Q: The target is coenzyme PQQ synthesis protein D from Bacillota, or possibly one domain of it, and the binder is an antibody Fv.

Target sequence: MKIKDGFLLKEIEGDCVVIPVGENLVDFNSMIVLNKTGMFLWKELGEDKSEEQLIEAVVNEYEDVDEETARRDVEEFVKILREKDLVV

Starting design: VH: QVQLVQSGAEVKKPGASVKVSCKASGYTFTDDFINWVRQAPRQGLEWMGMIGPKSGFTRYAQKFKDRVTMTRDTSTSTVYMELSSLRSEDTAVYYCARLYSGPEFLAMDYWGQGTLVTVSS VL: DIVMTQTPLSLSVTPGQPASISCRSSESRVSGDGNSLIYWYLHKPGQPPQLLIYLDDIRYSGVPDRFSGSGSGTDFTLKISRVEAEDVGVYYCMQSRQGSNTFGGGTKVEIK

The two are predicted to dock like this:
Amino acid sequence: MKIKDGFLLKEIEGDCVVIPVGENLVDFNSMIVLNKTGMFLWKELGEDKSEEQLIEAVVNEYEDVDEETARRDVEEFVKILREKDLVV
Amino acid sequence: QVQLVQSGAEVKKPGASVKVSCKASGYTFTDDFINWVRQAPRQGLEWMGMIGPKSGFTRYAQKFKDRVTMTRDTSTSTVYMELSSLRSEDTAVYYCARLYSGPEFLAMDYWGQGTLVTVSS
Amino acid sequence: DIVMTQTPLSLSVTPGQPASISCRSSESRVSGDGNSLIYWYLHKPGQPPQLLIYLDDIRYSGVPDRFSGSGSGTDFTLKISRVEAEDVGVYYCMQSRQGSNTFGGGTKVEIK
């Protein structure tokens, strides 16, 4: 899976804001706010990745996160992305 | 280079309509939305709306949505803004502006030269 | 609709001195349905408006580093660290929210 083209990522006051650009200005009427983990996963999905690759990336980036916690967080994030139609 | 060239000045009577054109060059016309902004004498800038040239999608400011229509012609790389039921307070300079919307930034970066519309009896 | 209130309405500044222009939004930048983006424009007589700051605090290409944008919540500021003669004109903030744009009322900057 990979994030659709046509979004900007901007840190504003400690939040990460996803801004639709180009053709996505038609389909999306609001910005998406991500927490720190969400921002990390969004950047990872700039390239095509499996859920297992995302889980591995979280475990490698965050020393205090175990695989079970990383799996839960990744699965929740991916569910949201699919519900909002943000991945291909 | 990116250039937006607008149609010439217009003089209209109250109740008429005006249609201002904005011809784009120097970039891929369908890539970026075109916005319309006006300035009445001794007033500030006022956003009127925008059009996506690829789909024809429009979004209008609430103040104008009942009187403004934006269209485009992709074969001539031209957008149009039509304002109907003109009043004297519609006397203004009307600008088109490109909303650059790519991976680098999102902003109105290039503007047309402006079109003076005068509404008088 | 969002209202953007700019203060002051005008500034008369000695060359080389700082200037500060404030812009207040009627709605918080961060709300339950998303974030707003703040832009700053300069409108010189006889020219179209020109972009200074986009996405709250980023200078557009070619804009001198004496210009800076900042703000949070409902309050946003454009600062000019040392005003020069070429900076004369009317400054506008603009809020972009959910694809709609709203300009502030403008602040005229003059050299005294």
């Amino acid at each position: 899976m990979k994030i659709k083209d046509g979004f900007l990522l901007k840190e504003i006051e400690g939040d990460c804001v996803v801004i639709p650009v180009g053709e996505n200005l038609v389909d999306f009427n609001s910005m998406i706010v991500l927490n720190k983990t969400g921002m990390f996963l969004w950047k990872e999905l700039g390239e095509d990745k499996s859920e297992e690759q995302l889980i591995e990336a979280v475990v490698n980036e965050y020393e205090d996160v175990d695989e079970e916690t990383a799996r839960r967080d990744v699965e929740e994030f991916v569910k949201i992305l699919r519900e909002k139609d943000l991945v291909v | 280079q990116v250039q937006l060239v607008q149609s010439g000045a217009e003089v209209k009577k109250p109740g008429a309509s005006v249609k201002v054109s904005c011809k784009a060059s120097g970039y891929t016309f369908t890539d970026d939305f075109i916005n319309w902004v006006r300035q009445a004498p001794r007033q500030g800038l006022e956003w009127m709306g925008m059009i996506g040239p690829k789909s024809g999608f429009t979004r209008y400011a609430q103040k104008f949505k009942d009187r403004v229509t934006m269209t485009r012609d992709t074969s001539t790389s031209t957008v149009y803004m039509e304002l109907s039921s003109l009043r004297s307070e519609d006397t203004a300079v009307y600008y088109c502006a490109r909303l650059y919307s790519g991976p680098e930034f999102l902003a109105m970066d290039y503007w047309g030269q402006g079109t003076l519309v005068t509404v008088s009896s | 609709d969002i209202v953007m209130t700019q203060t002051p309405l005008s500034l008369s500044v000695t060359p080389g001195q700082p200037a500060s222009i404030s812009c207040r939004s009627s709605e918080s930048r961060v709300s339950g349905d998303g974030n707003s983006l703040i832009y700053w424009y300069l409108h010189k007589p006889g020219q179209p408006p020109q972009l200074l700051i986009y996405l709250d605090d980023i200078r557009y290409s070619g804009v001198p580093d004496r210009f800076s944008g900042s703000g949070s919540g409902t309050d946003f500021t454009l600062k000019i660290s040392r005003v020069e003669a070429e900076d004369v004109g009317v400054y506008y903030c603009m809020q972009s929210r959910q694809g709609s744009n709203t300009f502030g009322g403008g602040t005229k900057v003059e050299i005294k």

How does this design sit on the target?

A: All structures and binding effects here come from computation, not measurement. Residues are numbered sequentially along each chain, not by an antibody scheme.

Heavy-chain Phe33, Lys54 and Phe57 rest against the target's helical Leu25, Glu23 and Val26, respectively. Heavy-chain Ser101 and Leu106 meet target Val21, and the serine hydrogen-bonds to the backbone of target Gly22. Light-chain Asn35 touches target Val17, while light-chain Leu37 covers target Ile19 and Met31. Salt bridges join light-chain Arg29 to target Glu13 and light-chain Asp57 to target Lys10. Each mutant is built on and compared with the baseline, the best design so far.

Q: Does heavy-chain K54D with light-chain D56I hurt binding?

A: Yes, predicted binding weakens, so the baseline stays. Heavy-chain Lys54 lies against target Glu23, and light-chain Asp56 grazes target Ile12. An aspartate near that glutamate could be repelled, but the mutant has no reliable pose, and neither substitution is isolated.

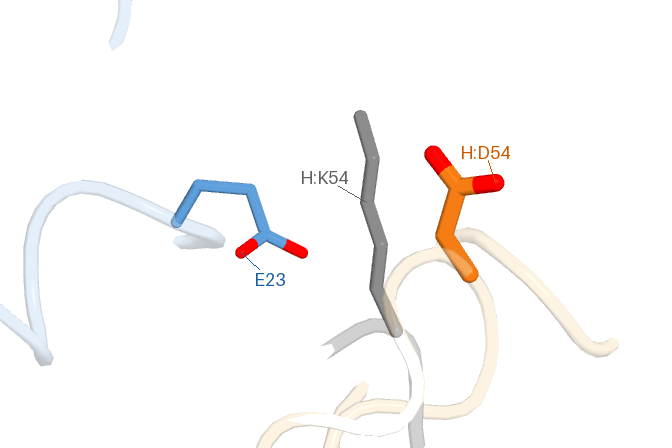
Heavy-chain K54D, with the old side chain in gray, the new one in orange and target Glu23 in blue. These views use one predicted model apiece and draw its polar contacts as dashes; the description keeps to bonds found in a majority of the models.

Q: Weaker or stronger: the binder with light-chain V30F/Q98L?

A: Stronger in the prediction, and it becomes the baseline. Light-chain Val30 has no steady contact, whereas phenylalanine reaches target Ile12, Glu13, Val17 and Val33. Light-chain Gln98 only brushes target Asn29 and Ser30, whereas leucine settles against target Pro20, Ser30 and Met31. Both plausibly bury more nonpolar surface.

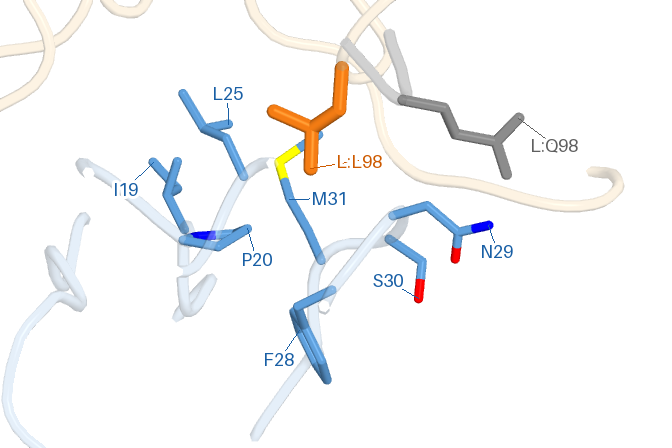
Light-chain Q98L with target Pro20, Asn29, Ser30 and Met31.

Q: True or false: light-chain L55Q/L98W strengthens binding.

A: False; predicted binding gets far weaker. Light-chain Leu55 skims target Leu8, Lys10 and Ile19, and light-chain Leu98 fits against target Pro20 and Met31. Tryptophan may be too bulky or glutamine too polar, but without a trustworthy pose the cause stays open.

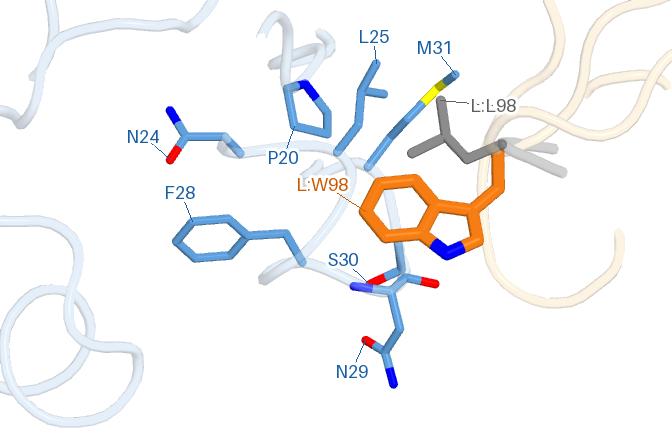
Light-chain L98W with target Pro20, Leu25, Ser30 and Met31.

Q: Is heavy-chain G102D a gain or a loss?

A: Seemingly neither; the prediction is a wash, and the baseline stands. The glycine grazes target Leu8 and Val21, and the aspartate only the former. Heavy-chain Ser101 loses its hydrogen bond while heavy-chain Ser55 gains one to target Glu23, perhaps an even trade.

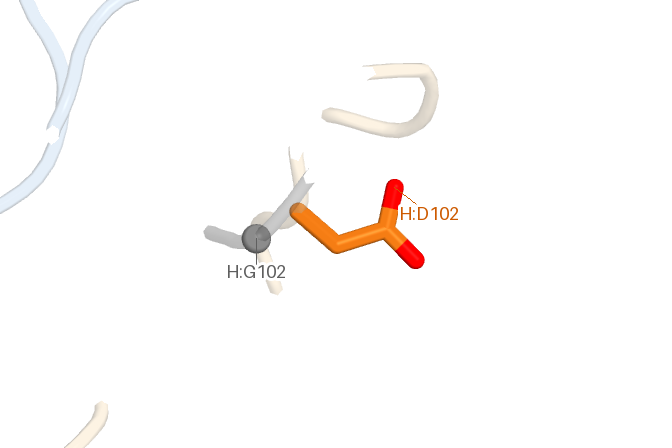
Heavy-chain G102D, with the old binder laid onto the new pose and no target residue close enough to draw.

Q: If light-chain L98Q is made, does binding suffer?

A: Yes, it is predicted to suffer, so leucine stays. Glutamine gives up the packing against target Pro20, Ser30 and Met31 and merely brushes target Asn29. This single reversal shows that light-chain Leu98 contributes in its own right, probably by covering the nonpolar proline and methionine.

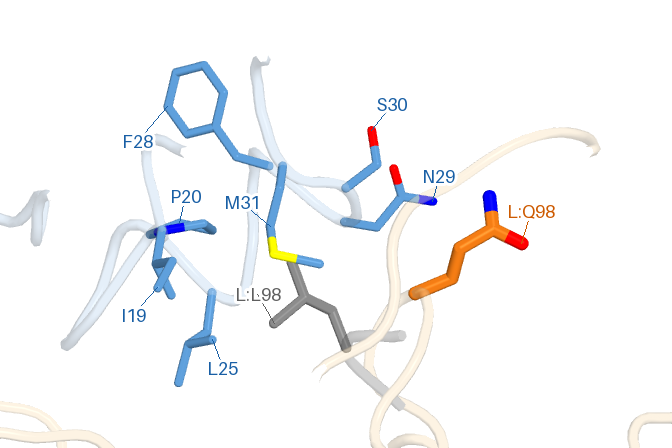
Light-chain L98Q with target Pro20, Asn29, Ser30 and Met31.

Q: Does heavy-chain F105H/L106A hurt binding?

A: Yes, the predicted loss is large. In the baseline, heavy-chain Phe105 lightly touches target Leu8, and heavy-chain Leu106 rests on target Val21. The mutant cannot be placed with confidence. Losing hydrophobic bulk might cost contact or unsettle the loop, and either substitution could be responsible.

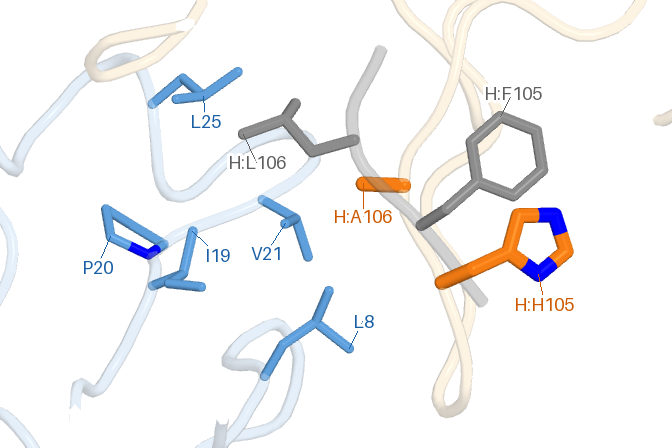
Heavy-chain F105H/L106A with target Leu8, Ile19 and Val21.

Q: Weaker or stronger with heavy-chain G52Y?

A: Stronger, as modelled, and the tyrosine joins the baseline. Glycine makes no steady contact, while the ring lies against target Glu23 and Val26, apparently filling unused space beside the helix. Light-chain Leu55 also gains packing against target Leu8, and light-chain Leu98 against target Leu25.

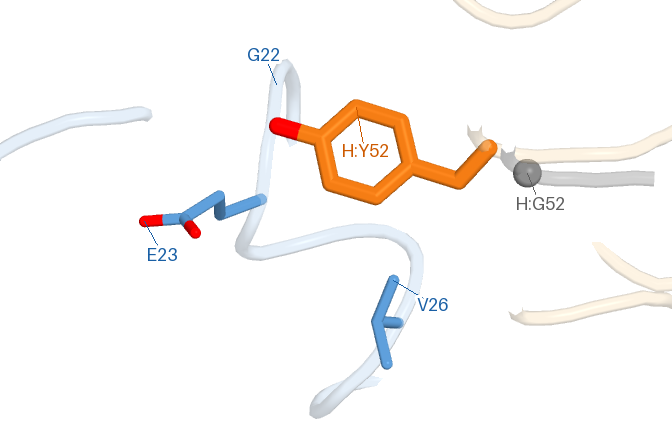
Heavy-chain G52Y with target Gly22, Glu23 and Val26.

Q: True or false: heavy-chain Y52M/P103Y strengthens binding.

A: False; computed binding gets far weaker. Methionine keeps target Val26 but loses Glu23. Heavy-chain Pro103 skims target Leu8 and Val21, its replacement skims only the former, and heavy-chain Ser101 loses a backbone hydrogen bond to target Gly22. Both the missing ring at heavy-chain 52 and a disturbed loop are plausible causes.

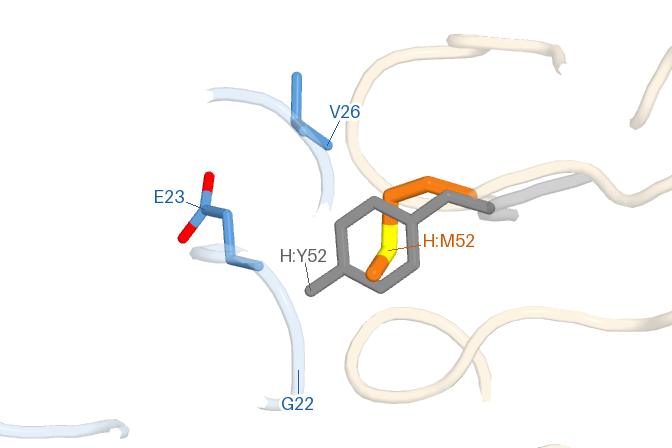
Heavy-chain Y52M with target Gly22, Glu23 and Val26.

Q: Is heavy-chain P103L a gain or a loss?

A: Seemingly neither, by the prediction, so proline stays. Leucine exchanges faint contact with target Leu8 and Val21 for packing against target Gly6. The loop therefore seems not to depend on proline's rigidity here.

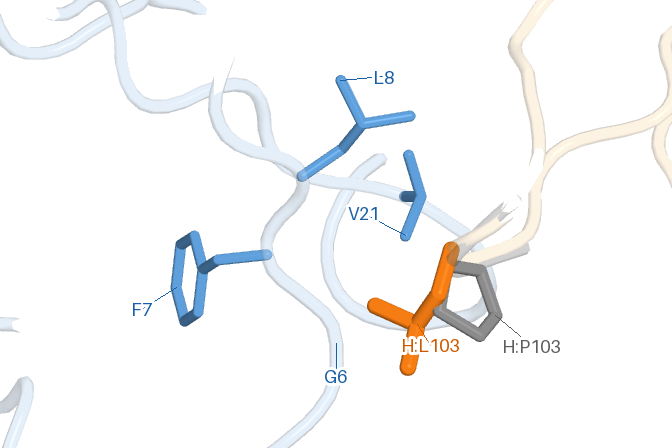
Heavy-chain P103L with target Gly6, Leu8 and Val21.

Q: If heavy-chain G102D and light-chain G99T are made together, does binding suffer?

A: No, predicted binding actually improves, and both enter the baseline. Light-chain Thr99 meets target Asn29, where glycine has no steady contact. Heavy-chain Asp102, like the glycine it replaces, only grazes target Leu8 and Val21. Since the aspartate alone is neutral on an earlier baseline, threonine is the likelier contributor, though it is not tested alone.

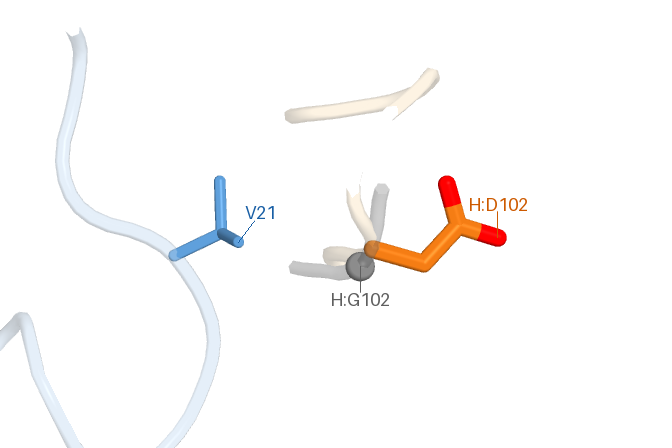
Heavy-chain G102D with target Val21.

Q: Does light-chain N35V/D57Q hurt binding?

A: No, computed binding is essentially unchanged, and neither is kept. Valine retains the asparagine's contact with target Met31 and adds target Val17. Glutamine turns the salt bridge with target Lys10 into a hydrogen bond, and light-chain Ile58 loses that lysine. Extra nonpolar contact may offset the lost charge pairing.

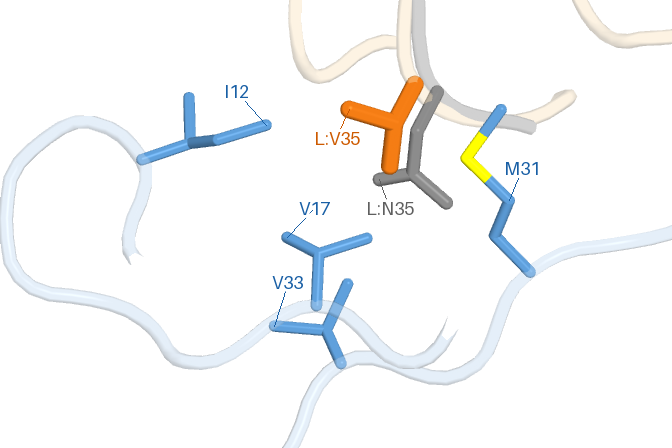
Light-chain N35V with target Val17 and Met31.

Q: Weaker or stronger with heavy-chain Y52N/F57V?

A: Weaker, according to the prediction. Both rings lie against target Val26, and the tyrosine also meets target Glu23. Their smaller replacements touch target Asp27 instead, the asparagine only faintly. Heavy-chain Lys54 loses its salt bridge to target Glu23, and new contacts at target Asp27 and Phe28 apparently cannot replace the hold on the helix.

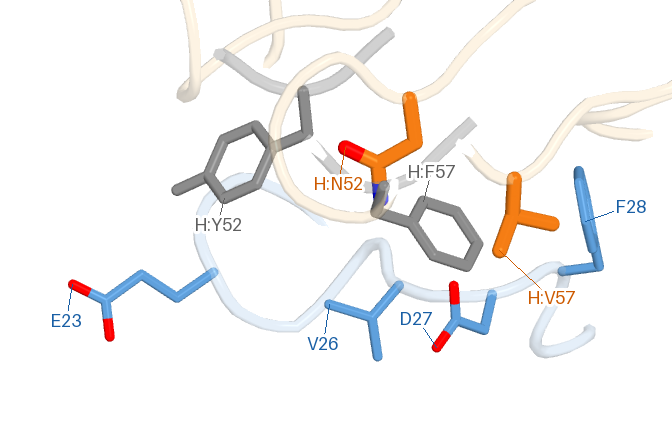
Heavy-chain Y52N/F57V with target Glu23, Val26, Asp27 and Phe28.

Q: True or false: heavy-chain F57V with light-chain R97Q strengthens binding.

A: False; modelled binding is essentially unchanged, so the baseline stands. Valine scarcely reaches target Val26, but heavy-chain Arg59 gains a hydrogen bond to that residue's backbone. Light-chain 97 only brushes target Asn29 and Met31 either way. This suggests that the previous mutant suffers mainly from losing heavy-chain Tyr52, or both rings at once.

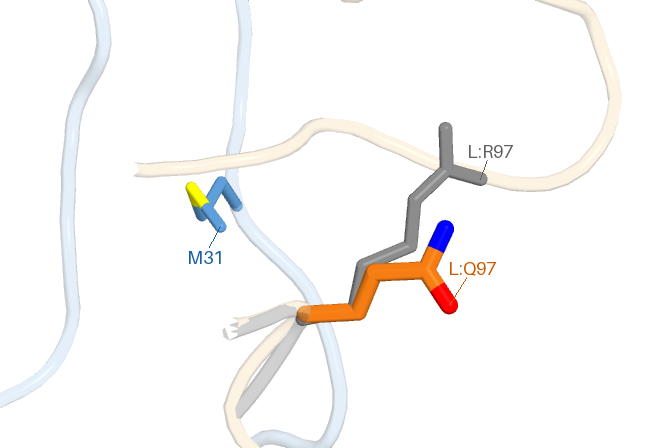
Light-chain R97Q with target Met31.

Q: Is light-chain F30I/L55D a gain or a loss?

A: Seemingly a loss, and a large one in the prediction. Phenylalanine spans target Ile12, Glu13, Val17 and Val33, whereas isoleucine just grazes target Ile12, Glu13 and Asp15. Light-chain Asp55 gives up the leucine's contact with target Leu8 and pairs with target Lys10, but light-chain Asp57 loses its own bridge there. The pair seems to sacrifice hydrophobic packing while merely moving a salt bridge.

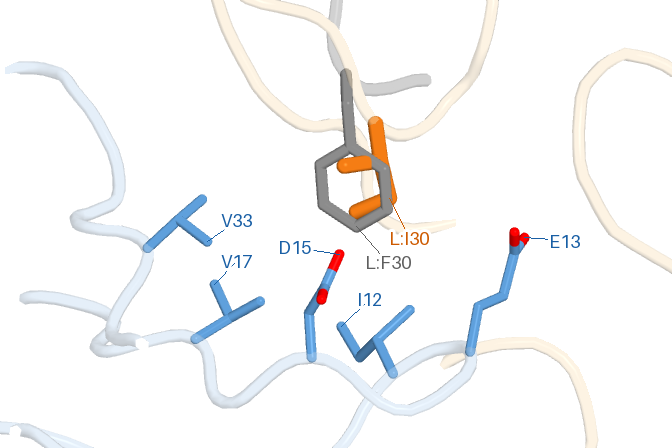
Light-chain F30I with target Ile12, Glu13, Val17 and Val33.

Q: If heavy-chain F33W and light-chain L98S are made, does binding suffer?

A: Yes, it is expected to suffer. Tryptophan keeps target Leu25 and Val26 and adds packing and a backbone hydrogen bond at target Gly22, though heavy-chain Ser101 loses its bond there. Serine touches target Asn29 in place of Pro20, Ser30 and Met31. That resembles the glutamine result at light-chain 98, but tryptophan's share is unknown.

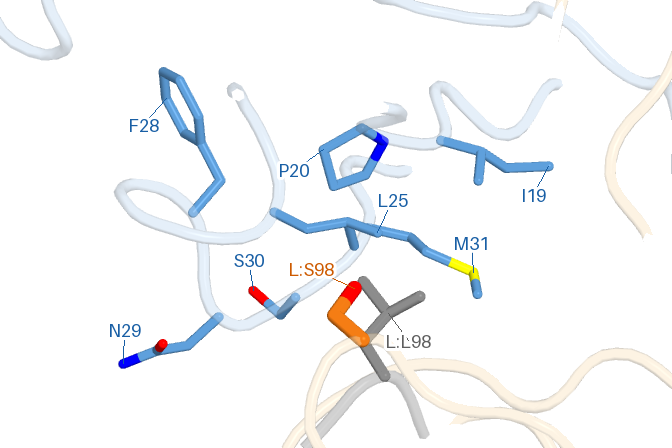
Light-chain L98S with target Pro20, Asn29, Ser30 and Met31.

Q: Does light-chain N35M/L98V hurt binding?

A: No, predicted binding holds steady, and the baseline is unchanged. Valine keeps target Pro20, Ser30 and Met31 and adds Asn29, so a smaller hydrophobic residue may suffice. Methionine extends from target Met31 to Ile12 and Val17, but light-chain Phe30 loses target Ile12, perhaps cancelling any benefit.

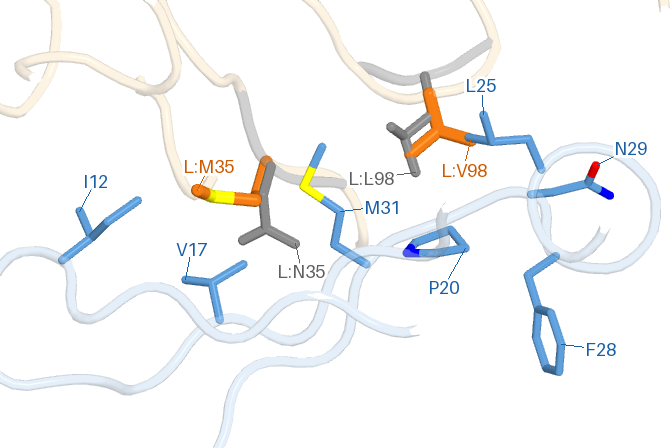
Light-chain N35M/L98V with target Ile12, Val17, Pro20 and Met31.

Q: Weaker or stronger with heavy-chain Y52F and light-chain L98N?

A: Weaker, as computed, so neither is kept. Phenylalanine preserves the tyrosine's contacts with target Glu23 and Val26. Asparagine leaves target Pro20 and Met31 and only skims Asn29 and Ser30, while light-chain Thr99 loses target Asn29. The polar residue at light-chain 98 is the likelier cause.

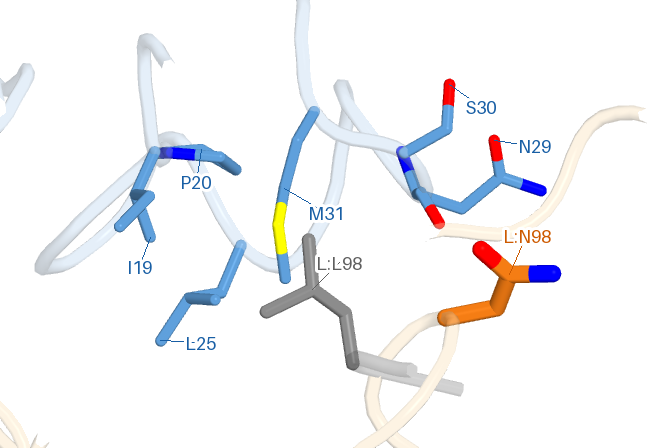
Light-chain L98N with target Pro20, Asn29, Ser30 and Met31.

Q: Which design ranks best overall?

A: The one carrying heavy-chain G52Y/G102D and light-chain V30F/Q98L/G99T. Its predicted binding is far better than the starting design's, and its interface is modelled with confidence.

Final design: VH: QVQLVQSGAEVKKPGASVKVSCKASGYTFTDDFINWVRQAPRQGLEWMGMIYPKSGFTRYAQKFKDRVTMTRDTSTSTVYMELSSLRSEDTAVYYCARLYSDPEFLAMDYWGQGTLVTVSS VL: DIVMTQTPLSLSVTPGQPASISCRSSESRFSGDGNSLIYWYLHKPGQPPQLLIYLDDIRYSGVPDRFSGSGSGTDFTLKISRVEAEDVGVYYCMQSRLTSNTFGGGTKVEIK

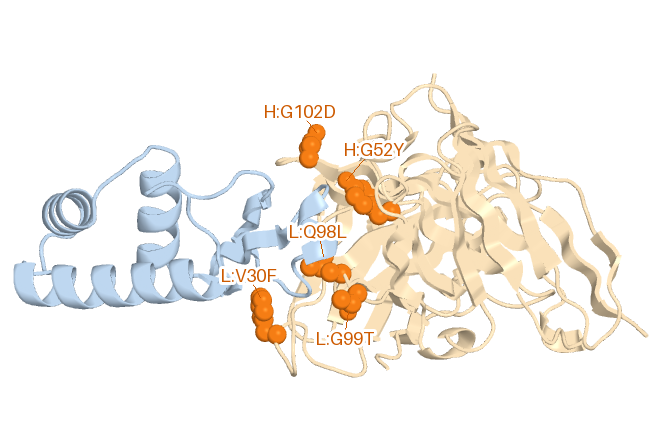
The whole final complex, with the target in pale blue, the binder in pale orange and side chains that differ from the start as orange spheres.

Q: What does this target want from a binder?

A: The predictions most clearly favor a ring at heavy-chain 52, with tyrosine against target Glu23 and Val26, and a medium-sized aliphatic residue at light-chain 98, with leucine against target Pro20 and Met31. Paired substitutions also support light-chain Phe30 over target Ile12, Val17 and Val33, and light-chain Thr99 beside target Asn29. Around these, the favored design pairs heavy-chain Lys54 with target Glu23, light-chain Arg29 with target Glu13, and light-chain Asp57 with target Lys10.

Heavy-chain 57 and 102 and light-chain 35 and 97 appear more tolerant. The predictions disfavor polar residues at light-chain 98. On the less certain evidence of paired substitutions, they also argue against tryptophan there, polar replacements for light-chain Leu55, an acid at heavy-chain 54, and trimming the hydrophobic bulk of light-chain Phe30 or heavy-chain Phe105 and Leu106.